Biochemist: The target is the S1 motif domain of the rRNA biogenesis protein RRP5 from Arabidopsis thaliana: GSVVHAEITEIKPFELRVNFGNSFRGRIHITEVNDASTSDEPFAKFRVGQSISARVVAKPCHTDIKKTQLWELSVK

The starting binder is a nanobody, numbered sequentially rather than by an antibody scheme: QVQLQESGGGLVQAGGSLRLSCAASGSSLSDYDVGWYRQAPGKEREFVAGIARKHIRRYADSVKGRFTISRDNDTVYLQMNSLKPEDTAVYYCAAYDYKYYSEDDDLFYWGQGTQVTVSS

Computed backbone of the complex, before any changes:
Amino acid sequence: GSVVHAEITEIKPFELRVNFGNSFRGRIHITEVNDASTSDEPFAKFRVGQSISARVVAKPCHTDIKKTQLWELSVK
Amino acid sequence: QVQLQESGGGLVQAGGSLRLSCAASGSSLSDYDVGWYRQAPGKEREFVAGIARKHIRRYADSVKGRFTISRDNDTVYLQMNSLKPEDTAVYYCAAYDYKYYSEDDDLFYWGQGTQVTVSS
Repeated sequence: GSVVHAEITEIKPFELRVNFGNSFRGRIHITEVNDASTSDEPFAKFRVGQSISARVVAKPCHTDIKKTQLWELSVK
Repeated sequence: QVQLQESGGGLVQAGGSLRLSCAASGSSLSDYDVGWYRQAPGKEREFVAGIARKHIRRYADSVKGRFTISRDNDTVYLQMNSLKPEDTAVYYCAAYDYKYYSEDDDLFYWGQGTQVTVSS
């Protein structure tokens, strides 16, 4: 669980894509956003370019060095 | 690997309703985020509605209040009410495996599509 500053780079249908640190990529799945289960607009408060505080919850599921890895983050 | 099949499309008058279904073979959809997308001739495929887990739902602004997405274990539904000619498109079901994506590997499993035609 380390907390990082992450910048939103894309808002996809089911997740946010982010950058953090100098070279790390991450995502925040829709289930890791507060109030997602009670809202038809779980991503309404997020904007591309926005900086948010997020907690690292898992390492990337792929170890293929040829692919960009995505760290799993949460804003809960 | 999951294979998806849409059904329920057809011809309907403006103001009418249709219910689309998306069924999986080979595995359950319960482990996937599932979305409906549509593509009209000459246009890019666009997101319509999505459901994550049992109850987390998103809708495109153009369909809010008219379309409802829902699911049981193996089937995802799109109830389309108050249909407009602008809703005419091929509708695709897509399953997103949120556990195994990388930045370079944007894997969706797509159905073949079902035509929805709304006449004025």

Where does it sit?

Structural biologist: It covers target strands bearing Lys12, Glu15, Arg17, Arg25, Arg27 and His29, plus loops around Phe14, Thr31, Glu41 and Leu70. All structures and effects on binding here are computed, not measured. Each trial is compared with the baseline, the best design so far.

Biochemist: What does Ile51Leu/Asp106Phe do to the starting binder?

Structural biologist: It is expected to hurt, and the complex cannot be modelled reliably. Ile51 in CDR2 only grazes target Phe14, but Asp106 in CDR3 forms a salt bridge with target Lys12. Phenylalanine cannot replace that charge, though either substitution could be responsible.

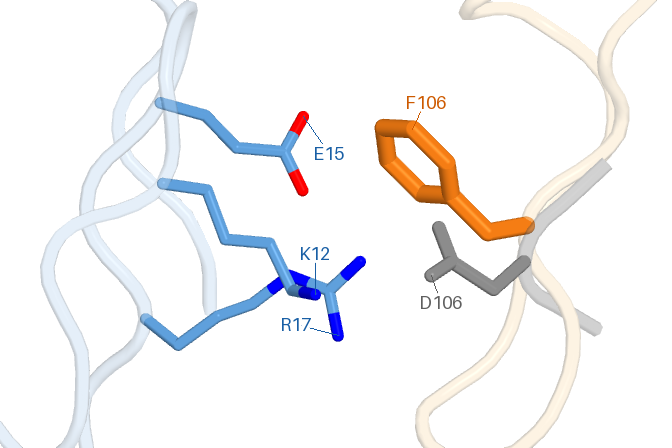
Asp106Phe near target Lys12, Glu15 and Arg17, with the old side chain gray, the new one orange and target residues blue. In every panel, a dashed line is a polar contact in that particular model; a bond that most other predictions lack is treated as absent in the text.

Biochemist: How about Tyr59Leu/Tyr98Phe?

Structural biologist: Predicted binding is essentially unchanged. Leu59 in CDR2 loosens the contact with target Asp40. Phe98 in CDR3 keeps the tyrosine's backbone hydrogen bond to target Arg27 and still rests against His29, so the hydroxyl seems dispensable. The baseline stays.

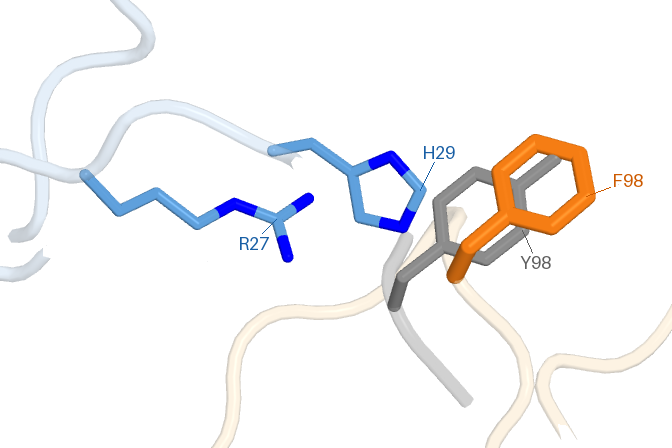
Tyr98Phe with target Arg27 and His29.

Biochemist: And Ile56Val/Asp106Arg?

Structural biologist: The pair is predicted to be tolerated, without a gain, and is not kept. The smaller Val56 in CDR2 still lies against target Ile30, Thr31, Ala36 and Ser37. Arg106 finds no stable partner, which suggests the bridge to target Lys12 is not essential.

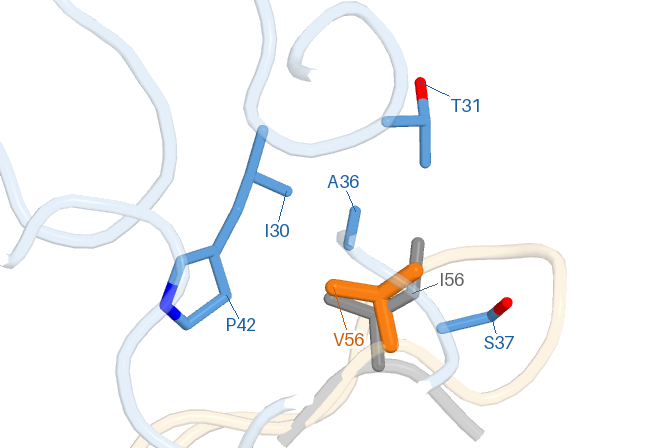
Ile56Val with target Ile30, Thr31, Ala36, Ser37 and Pro42.

Biochemist: What happens with Arg53Leu/Tyr96Lys?

Structural biologist: Predicted affinity holds level, so the baseline stands. Leu53 in CDR2 sits more closely against target Thr31. In CDR3, Lys96 turns a hydrogen bond with target Glu15 into a salt bridge, but approaches the positive Arg17. Attraction and repulsion may cancel.

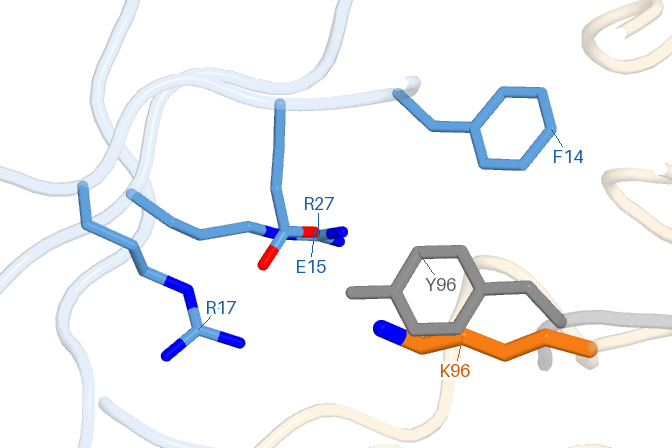
Tyr96Lys with target Phe14, Glu15, Arg17 and Arg27.

Biochemist: What about Tyr101Arg/Ser102Ile, in CDR3?

Structural biologist: Predicted binding is improved, making this the new baseline. Tyr101 only skims the target, whereas Arg101 hydrogen-bonds to the backbone of target Lys59, pairs backbone to backbone with Leu70 and lies against Cys61 and Glu72. Position 102 moves from target His62 to Lys67. The firmer anchoring plausibly outweighs the lost bridge from binder Asp106 to target Lys12, though neither substitution is tested alone.

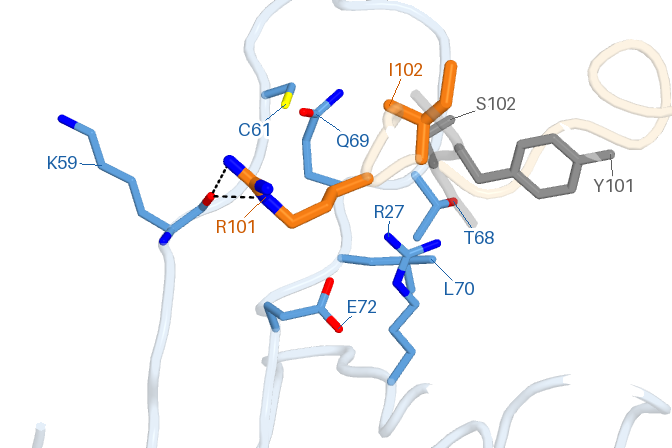
Tyr101Arg/Ser102Ile, with the old binder laid onto the new pose, near target Lys59, Cys61, Leu70 and Glu72.

Biochemist: And Arg53Tyr/Arg57Lys, in CDR2?

Structural biologist: Predicted affinity falls, and the pair is dropped. Both arginines are peripheral. Tyr53 just brushes target Thr31, and Lys57 makes no lasting contact. Binder Tyr96 also loses its hydrogen bond to target Glu15, but the local contacts explain little.

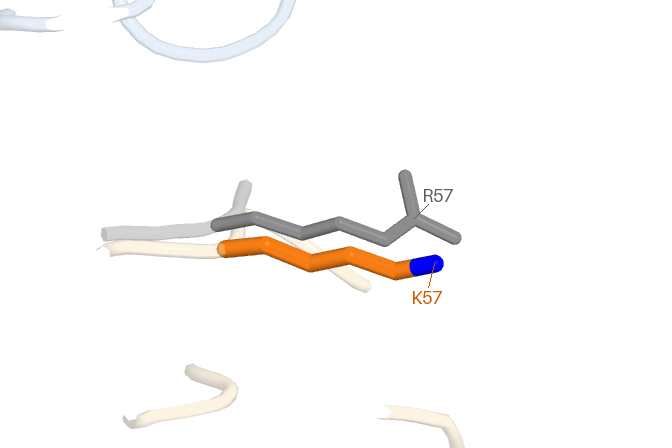
Arg57Lys, with no target residue close enough to be drawn.

Biochemist: What does Ala52Ser/Arg53Tyr do?

Structural biologist: It leaves predicted binding about the same. Ser52, like the alanine, only skirts target Phe14, while Tyr53 settles against His29 and Thr31. Binder Tyr96 loses its hold on target Glu15, perhaps offsetting that gain. The baseline is unchanged.

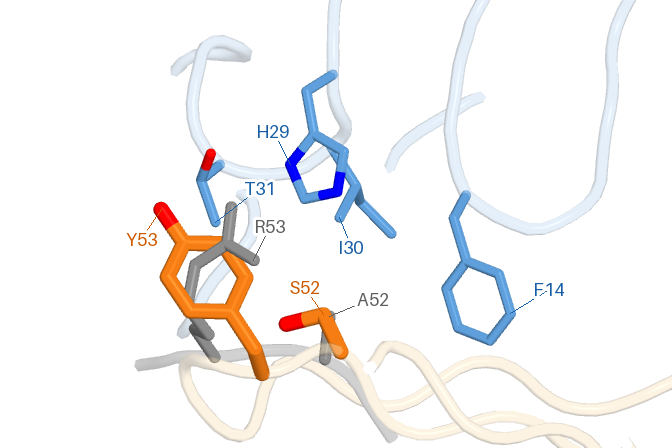
Ala52Ser/Arg53Tyr with target Phe14, His29, Ile30 and Thr31.

Biochemist: How does Tyr96Lys/Glu103Asp fare?

Structural biologist: It is expected to help, and both are carried forward. Lys96 again bridges to target Glu15, despite the nearby Arg17 and Arg27. Asp103 keeps the glutamate's salt bridges to target Arg17 and Arg25 and its backbone bond to Thr68, and now nestles against Arg25. The shorter acid may fit more snugly, but the credit cannot be divided.

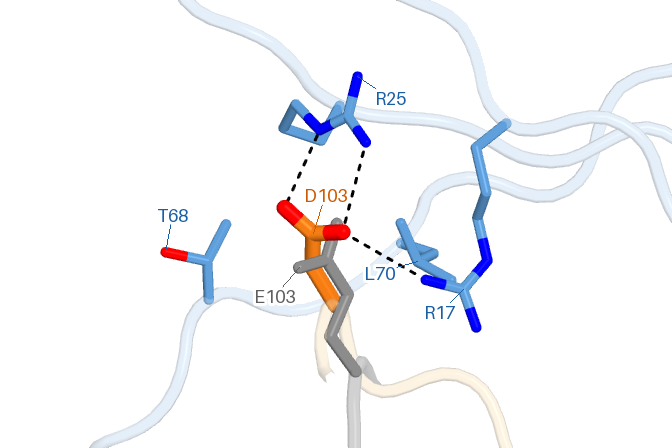
Glu103Asp with target Arg17, Arg25, Thr68 and Leu70.

Biochemist: And Tyr59Pro alone?

Structural biologist: Proline is predicted to be tolerated, with no advantage, so the tyrosine stays. Pro59 makes closer contact with target Asp40. Together with the earlier leucine, this suggests an undemanding position.

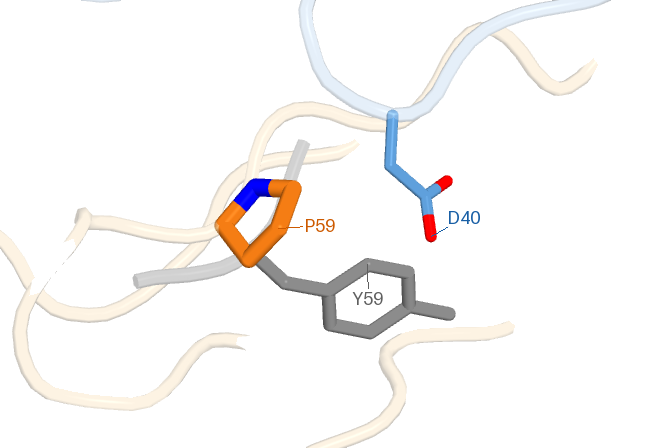
Tyr59Pro with target Asp40.

Biochemist: What about Gly50Phe/Asp105Gly?

Structural biologist: Predicted binding is reduced, and neither is kept. Gly50 in CDR2 hardly reaches target Phe14, whereas Phe50 presses against Pro13, Phe14 and Ile30. Position 105 stays marginal. The ring may crowd the site, or the new glycine may loosen CDR3. The contacts alone do not say.

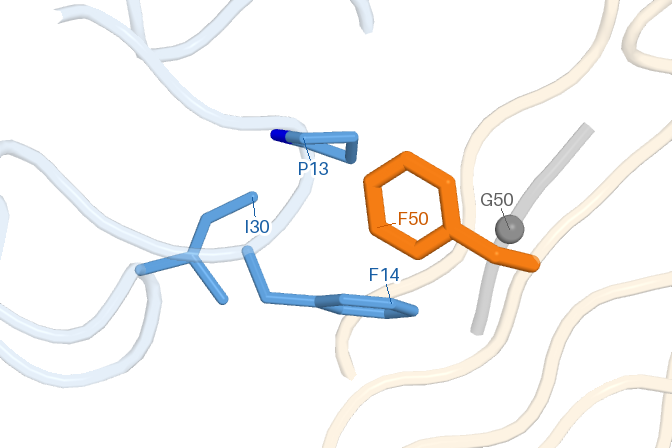
Gly50Phe with target Pro13, Phe14 and Ile30.

Biochemist: And Gly50Gln?

Structural biologist: It is predicted to be advantageous and joins the baseline. Gln50 lies against target Phe14 and hydrogen-bonds to the backbone of Pro13. Binder Arg58 gives up its own bond to that backbone and bridges to target Glu41. This single substitution earns the credit, probably because a flexible amide both fills space and satisfies a backbone carbonyl.

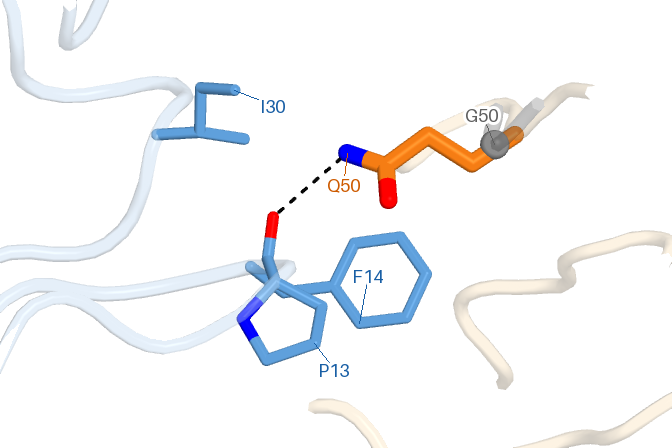
Gly50Gln with target Pro13, Phe14 and Ile30.

Biochemist: What does Arg57Ser/Arg101His do?

Structural biologist: Predicted affinity falls sharply, with no dependable placement of the binder, so the baseline stays. Arg57 merely grazes target Ser39, but Arg101 now bridges to target Glu72 and bonds to the backbone of Lys59 and Leu70. Histidine, shorter and mostly neutral, is the likelier cause.

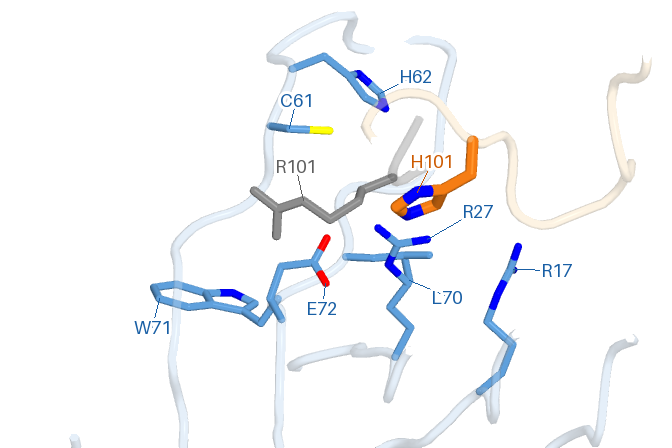
Arg101His with target Arg27, His62, Leu70 and Glu72.

Biochemist: How about Gly35His/Arg58Ile?

Structural biologist: This is expected to hurt badly and is set aside. No convincing complex emerges. Isoleucine cannot reproduce Arg58's salt bridge to target Glu41, and histidine adds bulk in CDR1 where Gly35 lies near target Phe14. Either could matter.

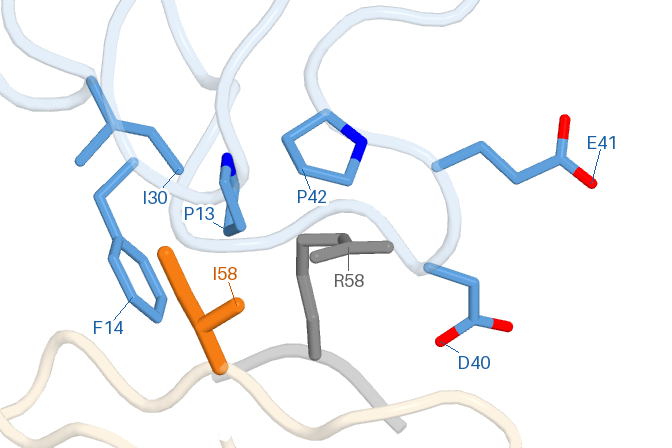
Arg58Ile with target Pro13, Glu41 and Pro42.

Biochemist: What does Ala52Ser/Arg53Tyr do on the current baseline?

Structural biologist: This time predicted binding is improved, and the pair is kept. Position 52 touches target Phe14, and position 53 touches His29 and Thr31, both before and after. Elsewhere, binder Lys54 gains contact with target Thr31 and binder Tyr100 a backbone bond to target Arg27, while binder Lys96 loses its bridge to Glu15. The benefit seems indirect, and may depend on the substitutions adopted in between.

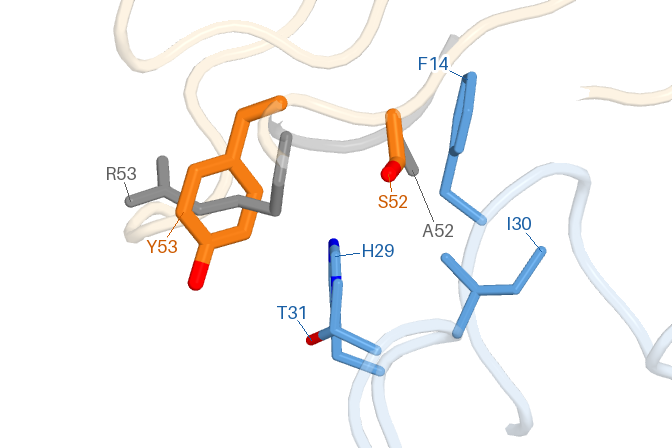
Ala52Ser/Arg53Tyr with target Phe14, His29, Ile30 and Thr31.

Biochemist: And Val34Gln, in CDR1?

Structural biologist: It is predicted to be severely damaging, so valine stays. Both residues scarcely meet target Phe14, yet the bridges from binder Arg58 to target Glu41 and binder Asp104 to target Arg17 disappear. This position usually faces the nanobody's core, where a polar group could unsettle the loops.

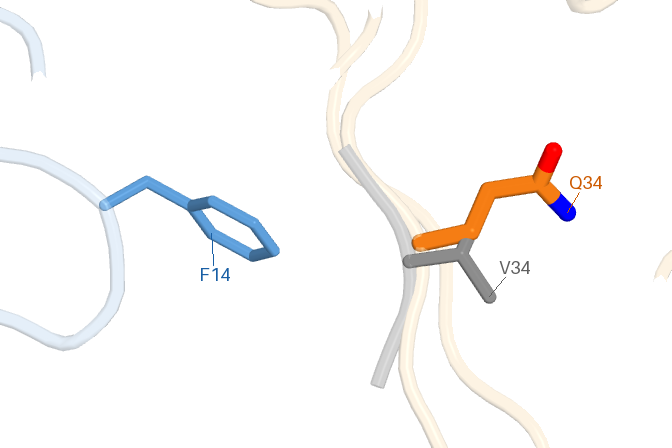
Val34Gln with target Phe14.

Biochemist: What about Ile102His/Asp103Arg?

Structural biologist: Predicted binding is greatly reduced, and the baseline stands. His102 keeps the contacts with target Lys67 and Gln69. Arg103, however, forfeits the bridges to target Arg17 and Arg25 and puts a positive charge beside Arg25. Binder Asp104 also releases target Arg17. Charge reversal is the probable cause.

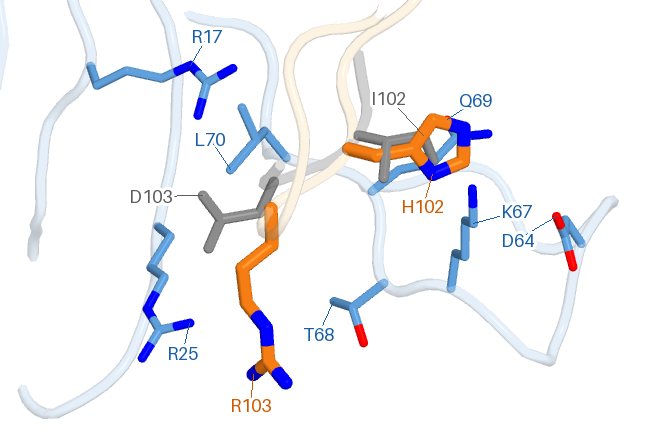
Ile102His/Asp103Arg with target Arg17, Arg25, Lys67 and Gln69.

Biochemist: And Tyr98Trp?

Structural biologist: Predicted affinity hardly moves, so it is not adopted. Trp98 loses the contact with target His29 but keeps the backbone bond to Arg27, as phenylalanine does. The kind of ring seems to matter little.

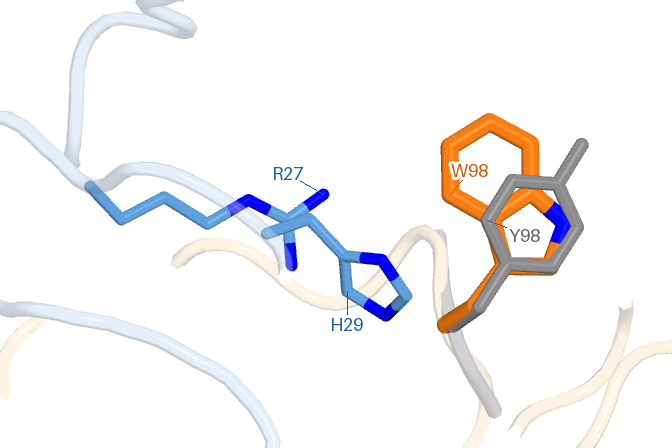
Tyr98Trp with target Arg27 and His29.

Biochemist: How does Val34Trp/Arg101His fare?

Structural biologist: It is predicted to be highly damaging and is dropped, with no trustworthy model of the complex. Tryptophan may overfill the space around Val34, and histidine probably cannot match Arg101's reach to target Lys59 and Glu72. Both are plausible causes.

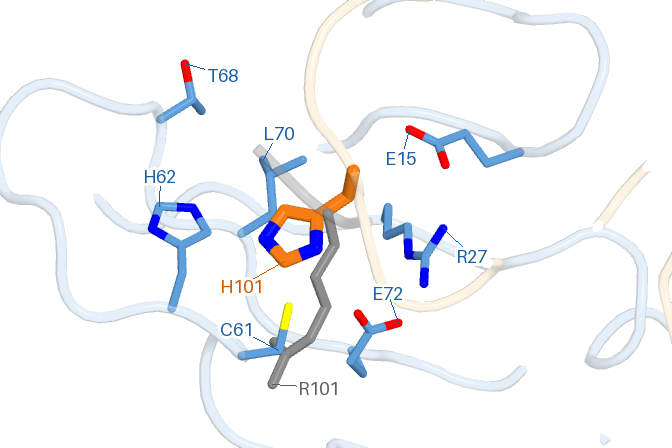
Arg101His with target Arg27, Leu70 and Glu72.

Biochemist: And Tyr100Trp, in CDR3?

Structural biologist: Predicted binding is about unchanged, and the tyrosine stays. Trp100 leans against target His62 but lacks the backbone bond to Arg27, apparently an even trade.

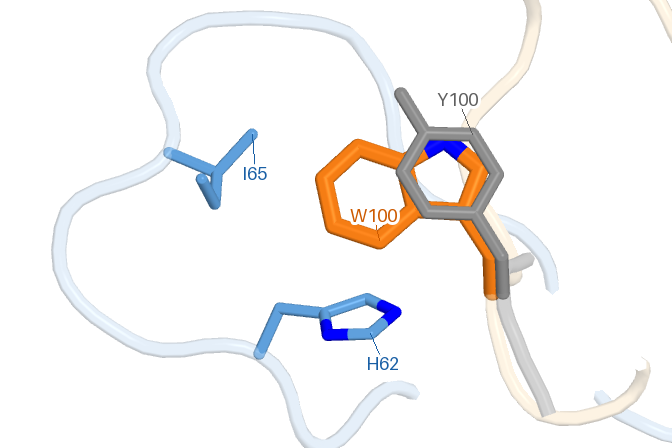
Tyr100Trp with target His62 and Ile65.

Biochemist: Which design is best overall?

Structural biologist: The one carrying Gly50Gln/Ala52Ser/Arg53Tyr/Tyr96Lys/Tyr101Arg/Ser102Ile/Glu103Asp. Its interface is modelled with confidence, and its predicted binding is far better than at the start: QVQLQESGGGLVQAGGSLRLSCAASGSSLSDYDVGWYRQAPGKEREFVAQISYKHIRRYADSVKGRFTISRDNDTVYLQMNSLKPEDTAVYYCAAKDYKYRIDDDDLFYWGQGTQVTVSS

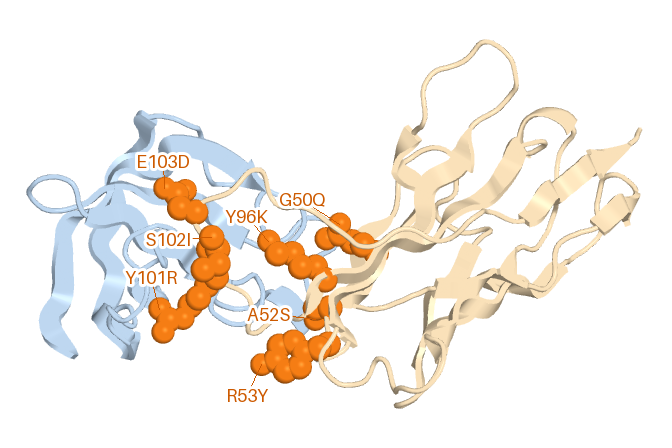
The whole final complex, with the target pale blue, the binder pale orange and side chains that differ from the start as orange spheres.

Biochemist: So what does this target want from a binder?

Structural biologist: The predictions favor a CDR3 anchored by complementary charges: a long, positive side chain at 101 reaching target Glu72 and the backbone of Lys59 and Leu70, and an acid at 103 meeting Arg17 and Arg25, supported by binder Asp104. In CDR2 they favor glutamine at 50 against target Pro13 and Phe14. The best design also has Ser52 with Tyr53 beside target Phe14, His29 and Thr31, a branched hydrophobic residue at 56 against Ile30, and Arg58 paired with Glu41. Binder positions 59, 98 and 100 look permissive.

The predictions argue against glutamine in place of binder Val34 and, from paired substitutions only, against histidine at 101, a positive charge at 103, bulky rings at 34, 35 or 50, and losing Arg58.